Student: One residue on this target catches my eye: a tryptophan on a helix, the only one in the site, broad, flat and mostly greasy. The target is a DUF2293 domain-containing protein from Fusarium, and the binder is a 64-residue minibinder. What does a design need here?
Target sequence: MGKTPRLRKAVCVPSKDSIPAGYGRLEQGNAYLTLNCRRQATEQKKPYYQWQENGRQVMAFPNDILKPVKKAESSSRARRRRAVQQSDRKLRDEFLAAMQERYPGMPRRERLALAKIQMEKGQNRIARSRTMPMEQRVVVAVKAHAWHVQKNGGDKTQKNLRAWRGAEKDG
Starting binder sequence: NKLSPEEKKQLEKLVRSPDMKEFFKQFGLKYDADKIIKFLKKNVKKASPTAVYEKLLEEVDKNQ

Structure prediction before any mutation:
């Protein structure tokens, strides 16, 4: 039986003046906080309240429910942010290492600049591909870079791309 | 032609993925999923991402 218990309904009140002592406000906008406060109030059989302020719903929960739920949310958010940062650093390092292996003659400045562009979030860049092996991501990124620079008047990039590959037989 | 029905389905899923759209965007090429699928069904022996992207890179190189 994995079903969620039914949640208690909020007690509707005309304003904040009807809220008991020991209650704190929770404004609309964070579903995690609202849902978990309602779950805790239901589990502990404690009433909670709602009213309108300027057309927006506001809720009130016992402070011994509200404060721990807020702390848990903040800790979880911080932990998720750190995990993403660590994952991004690992991905960037893997991409750079593969680029160095495949294109050992590529200048460090150019390699770092391309990796920065390819790691940008929200643009579906090739370095973040879910379907390409890392070595193919590198080949696509470098070839596309050389292609765009050549089309935009970067005459030396074709010559540099050939030099960047170095001795393929070395591996 | 030589791909199994399962491999044809895998190929279509790969071609319609965001990664494939980004591949074509990186080279400034028009993305047309049906045309890409038709080409790959004739020209690849395996539906793996490695084989598919290698074939597409060959076509990019040939058309330069």
């Amino acid at each position: 039986m994995g079903k969620t218990p039914r949640l208690r309904k909020a007690v509707c009140v005309p304003s904040k003046d009807s809220i008991p002592a020991g209650y704190g406000r929770l404004e609309q906008g964070n579903a995690y906080l609202t849902l978990n406060c309602r779950r805790q109030a239901t589990e502990q059989k404690k009433p909670y309240y709602q009213w309108q302020e300027n057309g927006r719903q506001v809720m009130a929960f016992p402070n011994d429910i509200l404060k721990p739920v807020k702390k848990a949310e903040s800790s979880s958010r911080a932990r998720r942010r750190r995990a993403v940062q660590q994952s991004d650093r690992k991905l960037r390092d893997e991409f750079l290492a593969a680029m160095q292996e495949r294109y050992p003659g590529m200048p460090r400045r150019e390699r770092l600049a391309l990796a920065k562009i390819q790691m940008e979030k929200g643009q579906n860049r090739i370095a973040r591909s879910r379907t390409m092996p890392m070595e193919q991501r590198v080949v696509v990124a470098v070839k596309a870079h050389a292609w765009h620079v050549q089309k935009n008047g970067g005459d030396k990039t074709q010559k540099n791309l050939r030099a960047w590959r170095g001795a393929e037989k070395d591996g | 032609n030589k791909l199994s029905p399962e491999e044809k389905k895998q190929l279509e899923k790969l071609v319609r993925s965001p990664d494939m759209k980004e591949f074509f965007k990186q080279f400034g090429l028009k993305y047309d999923a049906d045309k890409i699928i038709k080409f790959l069904k004739k020209n690849v022996k395996k539906a793996s991402p490695t084989a598919v992207y290698e074939k597409l890179l060959e076509e990019v190189d040939k058309n330069q």

Tutor: That tryptophan is the target's Trp147. It shares its helix with Val140, Lys143 and Ala144, and nearby runs a loop containing Arg125, Ile126, Ser129, Arg130, Thr131 and Met132. The binder meets them mainly with its second and fourth helices. Nobody has made or tested any of these binders; the structures are computed, and every effect on binding is a prediction. We compare each variant with the parent, meaning the best design so far.

Student: Let me begin with Q26F + Y53L. Gln26 is on the binder's second helix and Tyr53 on its fourth. What happens?

Tutor: The pair is disfavored by the calculation, so the parent stays. In the parent, Gln26 hydrogen-bonds to the target's Gln118, packs against Ile126, and uses its backbone to reach His148. Tyr53 hydrogen-bonds to Thr131 and rests on Met132. Neither Phe26 nor Leu53 gets a placement the model trusts. Both changes remove a side chain that can hydrogen-bond, which may be the cost, but the pair can't say which change matters more.

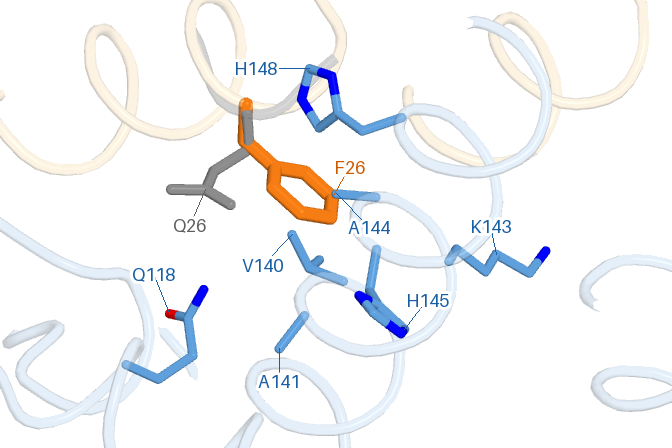
Q26F laid onto the parent's pose, with the old side chain gray, the new one orange and target residues including Gln118, Val140 and His148 blue. Each close-up shows one of several predicted models, with close polar atoms joined by dashes; a bond that most other predictions lack is treated as absent in the text.

Student: Next is L14F, on the binder's first helix. Leu14 lies against the target's Thr131. Does a larger ring change anything?

Tutor: Hardly: the change is predicted to be harmless, with no gain, so it isn't carried forward. Phe14 packs on Thr131 just as Leu14 does. Both side chains are hydrophobic, and this spot seems to accept either.

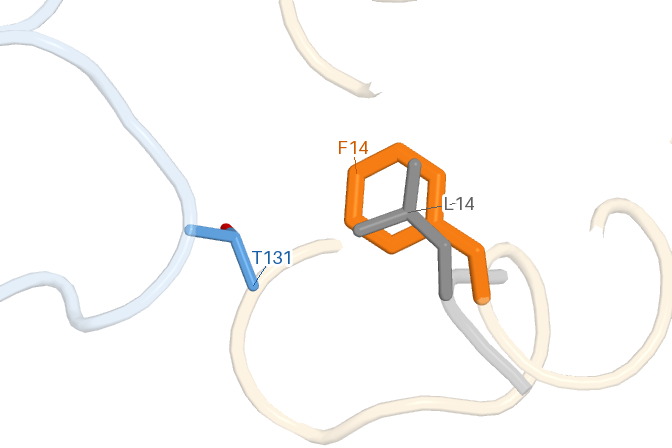
L14F beside the target's Thr131.

Student: Then F27I. Phe27 is on the second helix, against the target's Val140, Lys143 and Ala144. Can a branched aliphatic replace the ring?

Tutor: The calculation disfavors it, and Phe27 stays. The parent's ring covers all three of those target residues, while Ile27 has no position the model is sure of. Isoleucine is still hydrophobic, so greasiness alone doesn't seem to be enough; the lost size or aromatic character is the likelier problem.

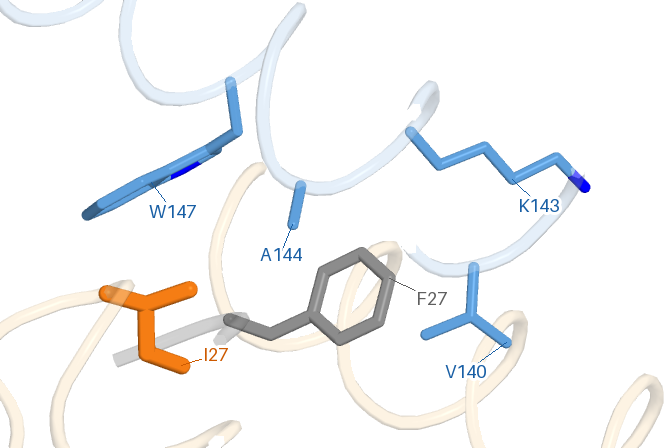
F27I near the target's Val140, Lys143, Ala144 and Trp147.

Student: What about D61Q, far along the fourth helix? Asp61 forms a salt bridge with the target's Lys143.

Tutor: That one is predicted to be harmful, and the parent is unchanged. Glutamine is polar but carries no charge, so it can't keep the salt bridge with Lys143. That loss probably explains the result, though the model offers no dependable contact for Gln61.

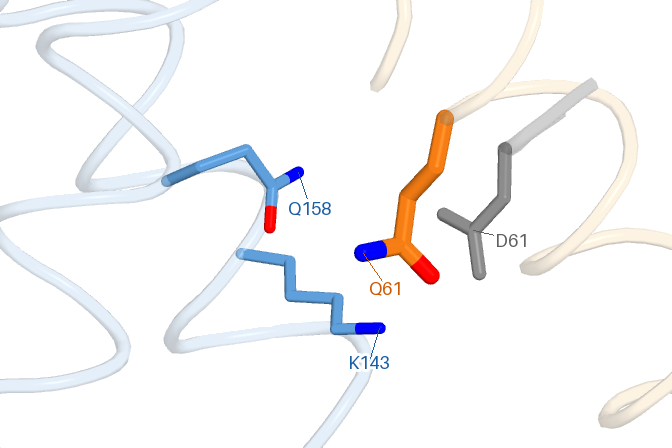
D61Q with the target's Lys143 and Gln158.

Student: Now F27W + L57N. Position 27 gets a bigger aromatic, and Leu57, which packs on the target's Val140 from the fourth helix, becomes polar.

Tutor: Together they are disfavored, so neither is kept. Val140 is touched by both Phe27 and Leu57 in the parent, and the contacts of both replacements are uncertain. A polar asparagine is a poor match for a valine, and tryptophan may be too bulky for its place, but the variant doesn't separate the two.

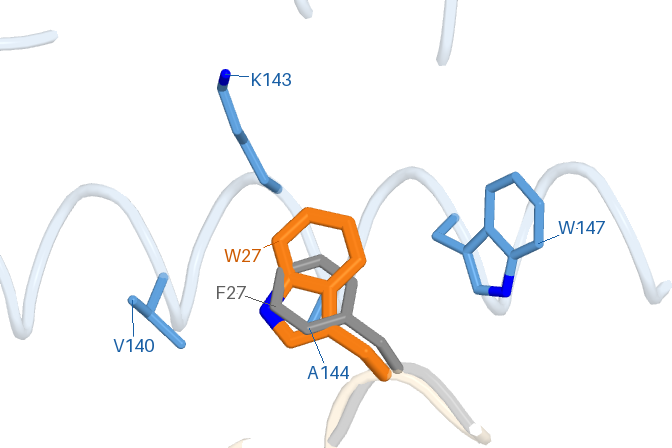
F27W laid onto the parent's pose, near the target's Val140, Lys143, Ala144 and Trp147.

Student: Y53L + Q64E brings back the leucine at 53. It also gives a negative charge to the binder's final residue, where Gln64 packs on Trp147.

Tutor: This variant also comes out worse than the parent, which remains in place. Leu53 can't make the tyrosine's hydrogen bond to Thr131, and Glu64 sets a charge beside a largely hydrophobic tryptophan. Either could hurt. Since neither new side chain is placed reliably, the blame stays shared.

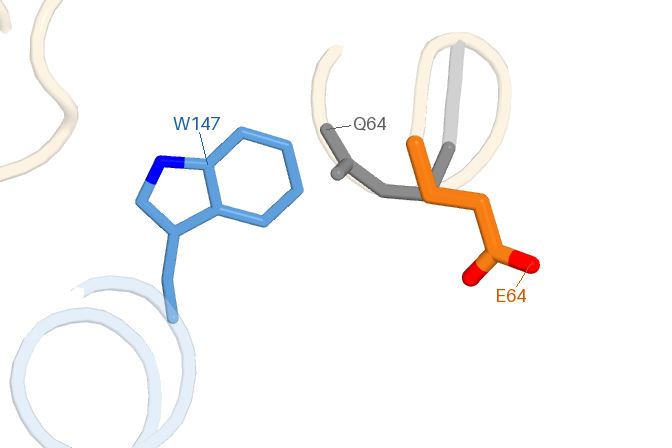
Q64E laid onto the parent's pose, beside the target's Trp147.

Student: F27E puts a charge where the ring was. Lys143 is close by on the target, so might it find a partner?

Tutor: It is predicted to be harmful, and Phe27 is retained. No salt bridge with Lys143 can be claimed, because the model isn't sure where Glu27 goes. What is given up is clearer: a hydrophobic ring against Val140 and Ala144, a setting where a charge is probably unwelcome.

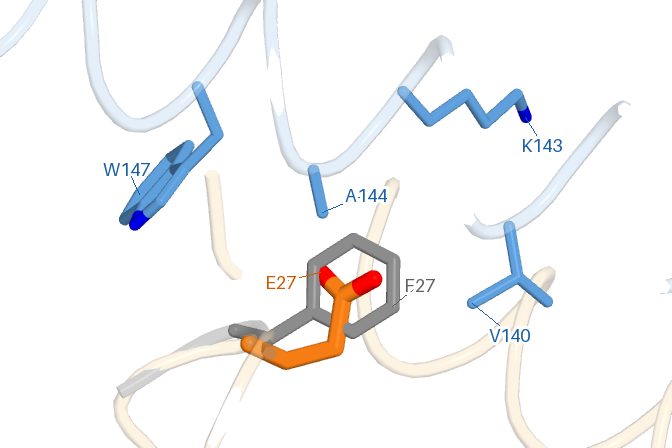
F27E laid onto the parent's pose, near the target's Val140, Lys143, Ala144 and Trp147.

Student: One turn earlier on the same helix is Phe23, which also packs on Val140. The change is F23Q.

Tutor: The calculation disfavors this too, and the parent stands. Phe23 gives Val140 a hydrophobic neighbor, whereas glutamine is polar. That mismatch is the likely reason, though Gln23 has no contact we can rely on.

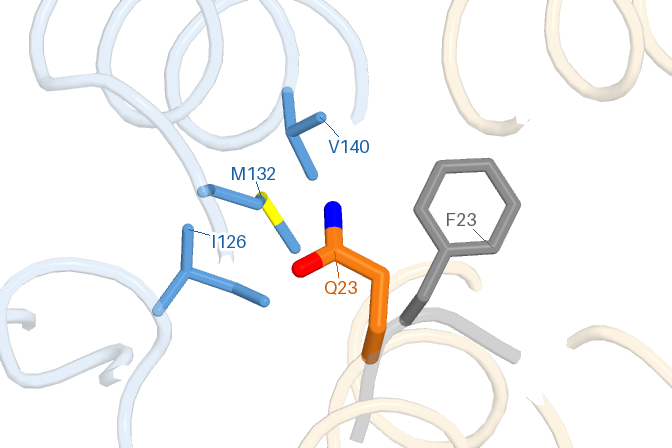
F23Q laid onto the parent's pose, with the target's Ile126, Met132 and Val140.

Student: L14V + F27Y looks gentler: a slightly smaller aliphatic against Thr131, and a ring that gains a hydroxyl against Val140, Lys143 and Ala144.

Tutor: Gentle or not, the pair is predicted to be harmful and isn't adopted. The model commits to no contact for Val14 or Tyr27. Valine offers less surface than leucine, and tyrosine brings a polar group to a greasy patch. Either might matter, and we can't tell them apart here.

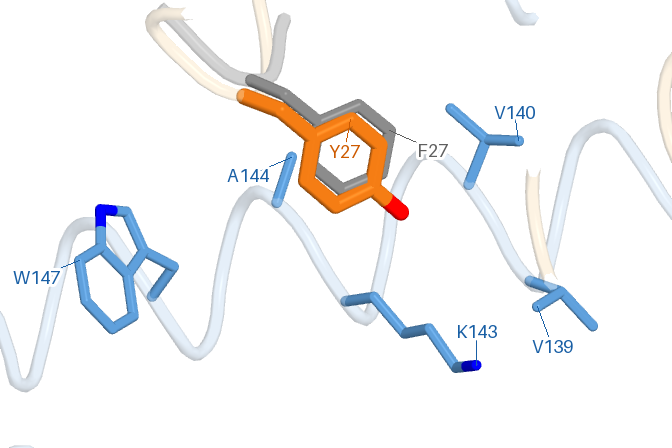
F27Y near the target's Val139, Val140, Lys143, Ala144 and Trp147.

Student: Pro49, on the fourth helix, only grazes the target's Thr131 and Gln136. What does P49E do?

Tutor: It is disfavored, so proline stays. Such slight contacts don't explain the loss well. Glutamate adds a negative charge, but its position is unsettled, so I'd leave the cause open.

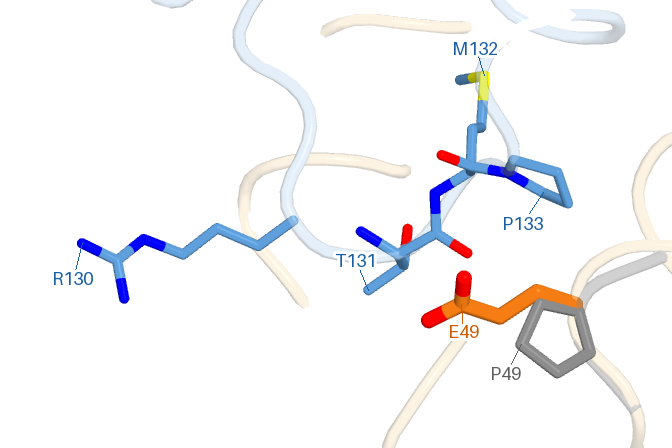
P49E laid onto the parent's pose, near the target's Arg130, Thr131, Met132 and Pro133.

Student: Back to the last residue, this time with Q64I alone. Gln64 packs on your tryptophan, Trp147. What does isoleucine do there?

Tutor: It is strongly favored by the calculation, and Ile64 is carried forward into a new parent. Isoleucine still packs on Trp147 and now reaches the target's Thr157 as well. A hydrophobic side chain plausibly suits the tryptophan better than a polar one. Elsewhere, Gln26 gains packing on Val140 and loses its backbone hydrogen bond to His148.

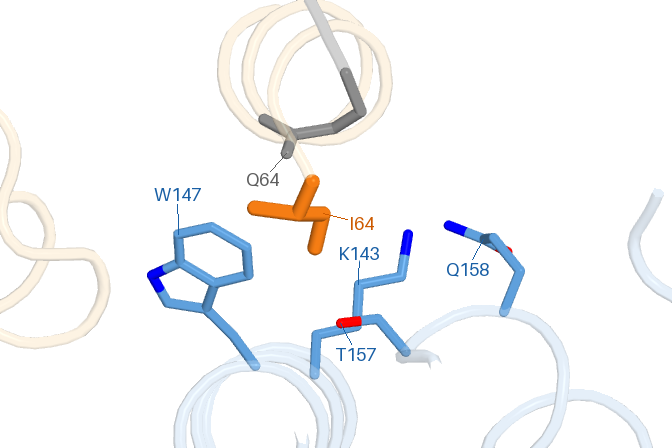
Q64I with the target's Lys143, Trp147, Thr157 and Gln158.

Student: With Ile64 in place, the next variant is E54Q. Glu54 is on the fourth helix and lightly brushes the target's Gln136. The sizes are nearly equal, so only the charge goes.

Tutor: That small edit is predicted to be very harmful, and Glu54 stays. The swap points to the negative charge as what matters. But the contact with Gln136 is too faint to show why, and Gln54 itself isn't placed with any certainty.

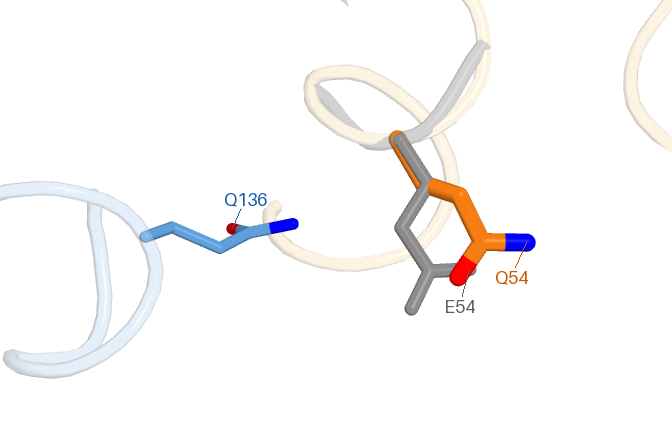
E54Q laid onto the parent's pose, beside the target's Gln136.

Student: P49N returns to position 49, where proline now packs on Thr131. Asparagine can hydrogen-bond.

Tutor: And it does: Asn49 bonds to the backbone of Thr131 while still packing on that residue. Even so, the variant is disfavored by the calculation, and proline remains. The contacts alone would suggest a gain, so they don't explain this outcome.

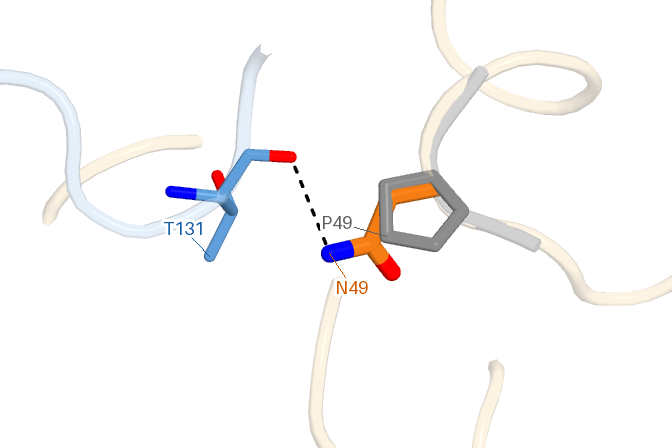
P49N beside the target's Thr131.

Student: T50Y + E54K is a bolder pair. Thr50 has a backbone hydrogen bond to the target's Gln136, and Glu54 would switch from negative to positive.

Tutor: The prediction is heavily against it, and the parent is untouched. The model no longer settles on contacts for either residue. Reversing the charge at 54 fits the earlier trouble with E54Q, but tyrosine is also much larger than threonine, so the blame can't be divided.

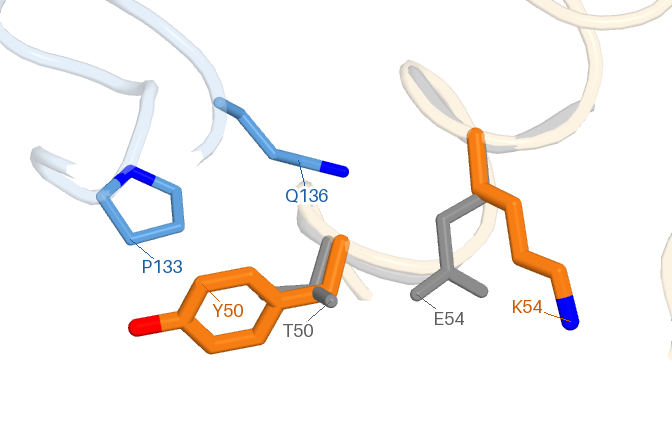
T50Y + E54K laid onto the parent's pose, near the target's Pro133 and Gln136.

Student: D19E keeps the charge and lengthens the side chain. Asp19, on the second helix, hydrogen-bonds to the target's Ser129 and Thr131, and to the backbone of Arg130 and Thr131.

Tutor: Keeping the charge isn't enough: the change is predicted to be harmful, and Asp19 stays. Glu19 still hydrogen-bonds to Ser129 and Thr131, but loses the bonds to the loop's backbone and the packing on Thr131. Gln26 also shifts, giving up Gln118, Ile126 and Val140 for Ala144, while Pro18 gains Asn124. The shorter acid seems to fit this loop better.

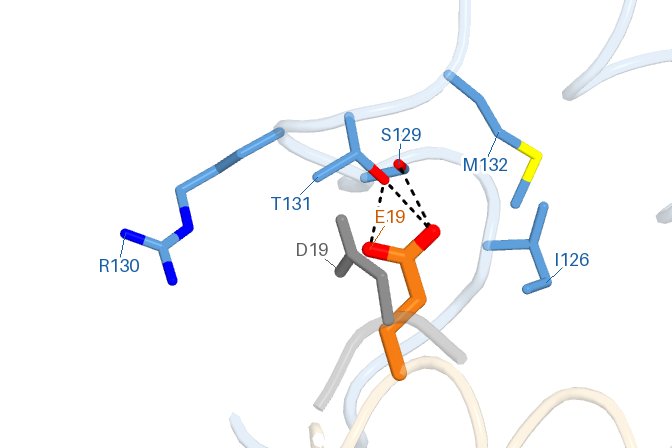
D19E at the target's loop, with Ile126, Ser129, Arg130, Thr131 and Met132.

Student: E22M + K25R changes two more residues on the second helix. Glu22 lightly touches the target's Gln123, Arg125 and Ile126, and Lys25 lightly touches Gln123.

Tutor: The pair makes no real difference in the calculation, so the parent keeps Glu22 and Lys25. Met22 packs more fully, on Asn124, Arg125 and Ile126. Arg25 only grazes Gln123, as lysine does, and Gln26 regains its backbone bond to His148. The added contact brings no predicted benefit.

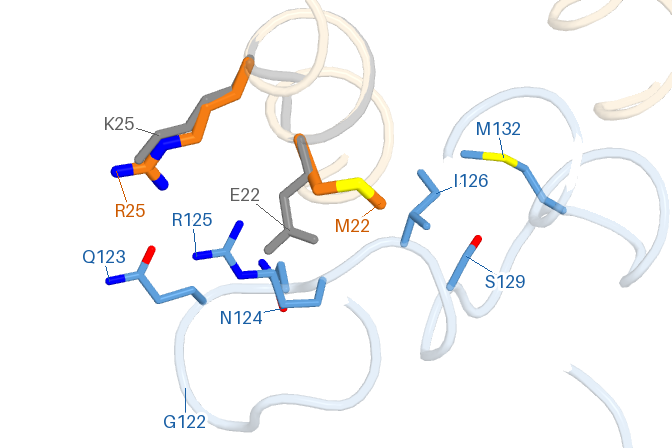
E22M + K25R near the target's Gln123, Asn124, Arg125 and Ile126.

Student: K25R + P49N joins two changes we have each seen in other company. Arginine keeps the positive charge at 25, and asparagine returns at 49.

Tutor: This combination is favored by the calculation, and both changes are carried forward alongside Ile64. Asn49 again bonds to the backbone of Thr131 and packs on it. Arg25 lies close to the target's Arg125, a pairing of like charges that shouldn't help by itself. Pro18 gains Asn124, and Gln26 loses Val140. The contacts don't explain why P49N fares better here than alone. The two changes may depend on each other, or the predictions may simply be uncertain.

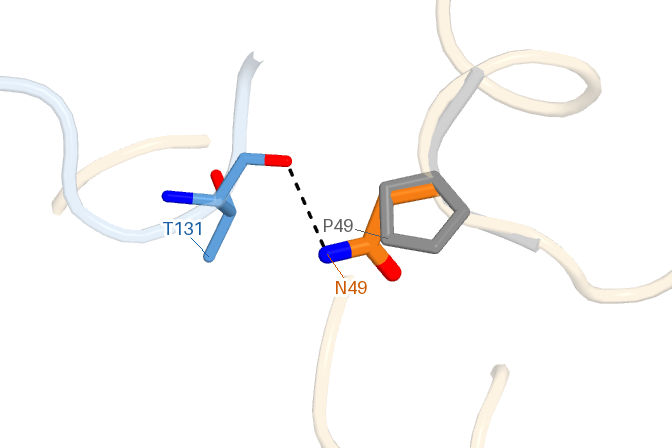
P49N, from the K25R + P49N variant, beside the target's Thr131.

Student: On this new parent, E54F replaces the acid at 54 with a ring, near Gln136.

Tutor: It is severely disfavored, and Glu54 stays. Phenylalanine removes the negative charge, as glutamine did, and adds bulk. Its placement is doubtful, and the faint touch on Gln136 still doesn't tell us what the glutamate is doing.

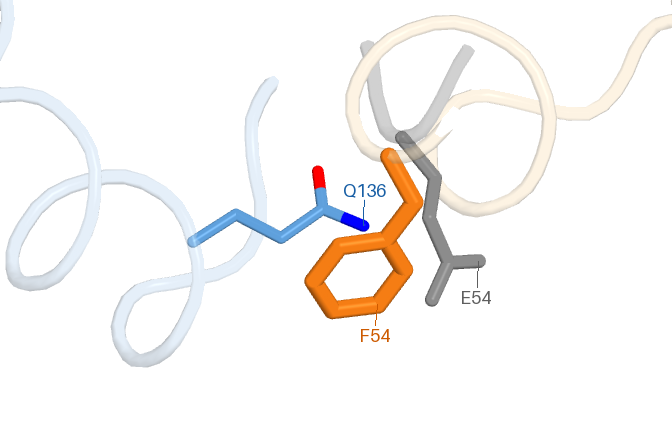
E54F beside the target's Gln136.

Student: And E22M + V52I? Glu22 now packs on Asn124, Arg125 and Ile126 and forms a salt bridge with Arg125. Val52, on the fourth helix, has no steady contact with the target.

Tutor: The result is level with the parent: predicted to be harmless, but no reason to switch. Met22 gives up the salt bridge and packs on Arg125, Ile126 and Ser129. Pro18 loses Asn124, Gln26 regains Val140, and Ile52 is as detached as valine. Hydrophobic packing may make up for the lost charge pair, though V52I could also play a part.

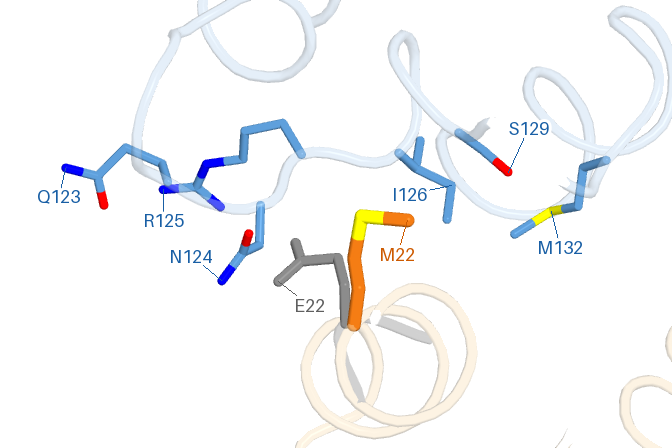
E22M, from the E22M + V52I variant, with the target's Gln123, Arg125, Ile126 and Ser129.

Student: So which design stands at the end?

Tutor: The parent carrying K25R, P49N and Q64I, which the calculation favors by a wide margin over the starting design.
Final binder sequence: NKLSPEEKKQLEKLVRSPDMKEFFRQFGLKYDADKIIKFLKKNVKKASNTAVYEKLLEEVDKNI

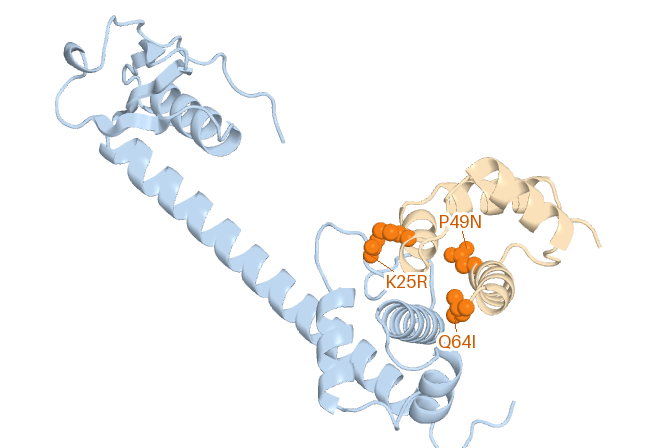
The whole final complex, with the target pale blue, the binder pale orange and the side chains that differ from the start shown as orange spheres.

Student: Then what does this target want from a binder?

Tutor: The predictions favor matching each patch in kind. Around Val140, they favor hydrophobic side chains. At 27, phenylalanine outdoes isoleucine and glutamate in single changes, and tryptophan and tyrosine also fail, though only with partners. At 23, phenylalanine is preferred to glutamine. Leu57 probably belongs to the same patch, but its only test is in a pair.

At the chain's end, isoleucine against Trp147 and Thr157 gives the clearest gain. Glutamate there does poorly, with Y53L alongside it.

Acids matter at three positions. Asp19 suits the loop from Ser129 to Thr131, where the longer glutamate does worse. Asp61 pairs with Lys143, and an uncharged glutamine does worse. Glu54 should stay glutamate, although its contacts don't show why.

Student: And where is there freedom, or doubt?

Tutor: Position 14 takes leucine or phenylalanine against Thr131; valine is unresolved. Position 22 seems to tolerate glutamate or methionine, judging from pairs only. Tyr53, Gln26 and Thr50 are safest left alone, since each change there comes in a losing pair, but none is tested singly. Asparagine at 49 is favored only together with arginine at 25, so treat those two as a set. At 49, glutamate is disfavored.

What to avoid, then, is polarity or charge against Val140, charge against Trp147, and the loss of the acids at 19, 54 and 61. And remember that an extra contact isn't a promise: P49N alone gains a hydrogen bond and still ranks lower.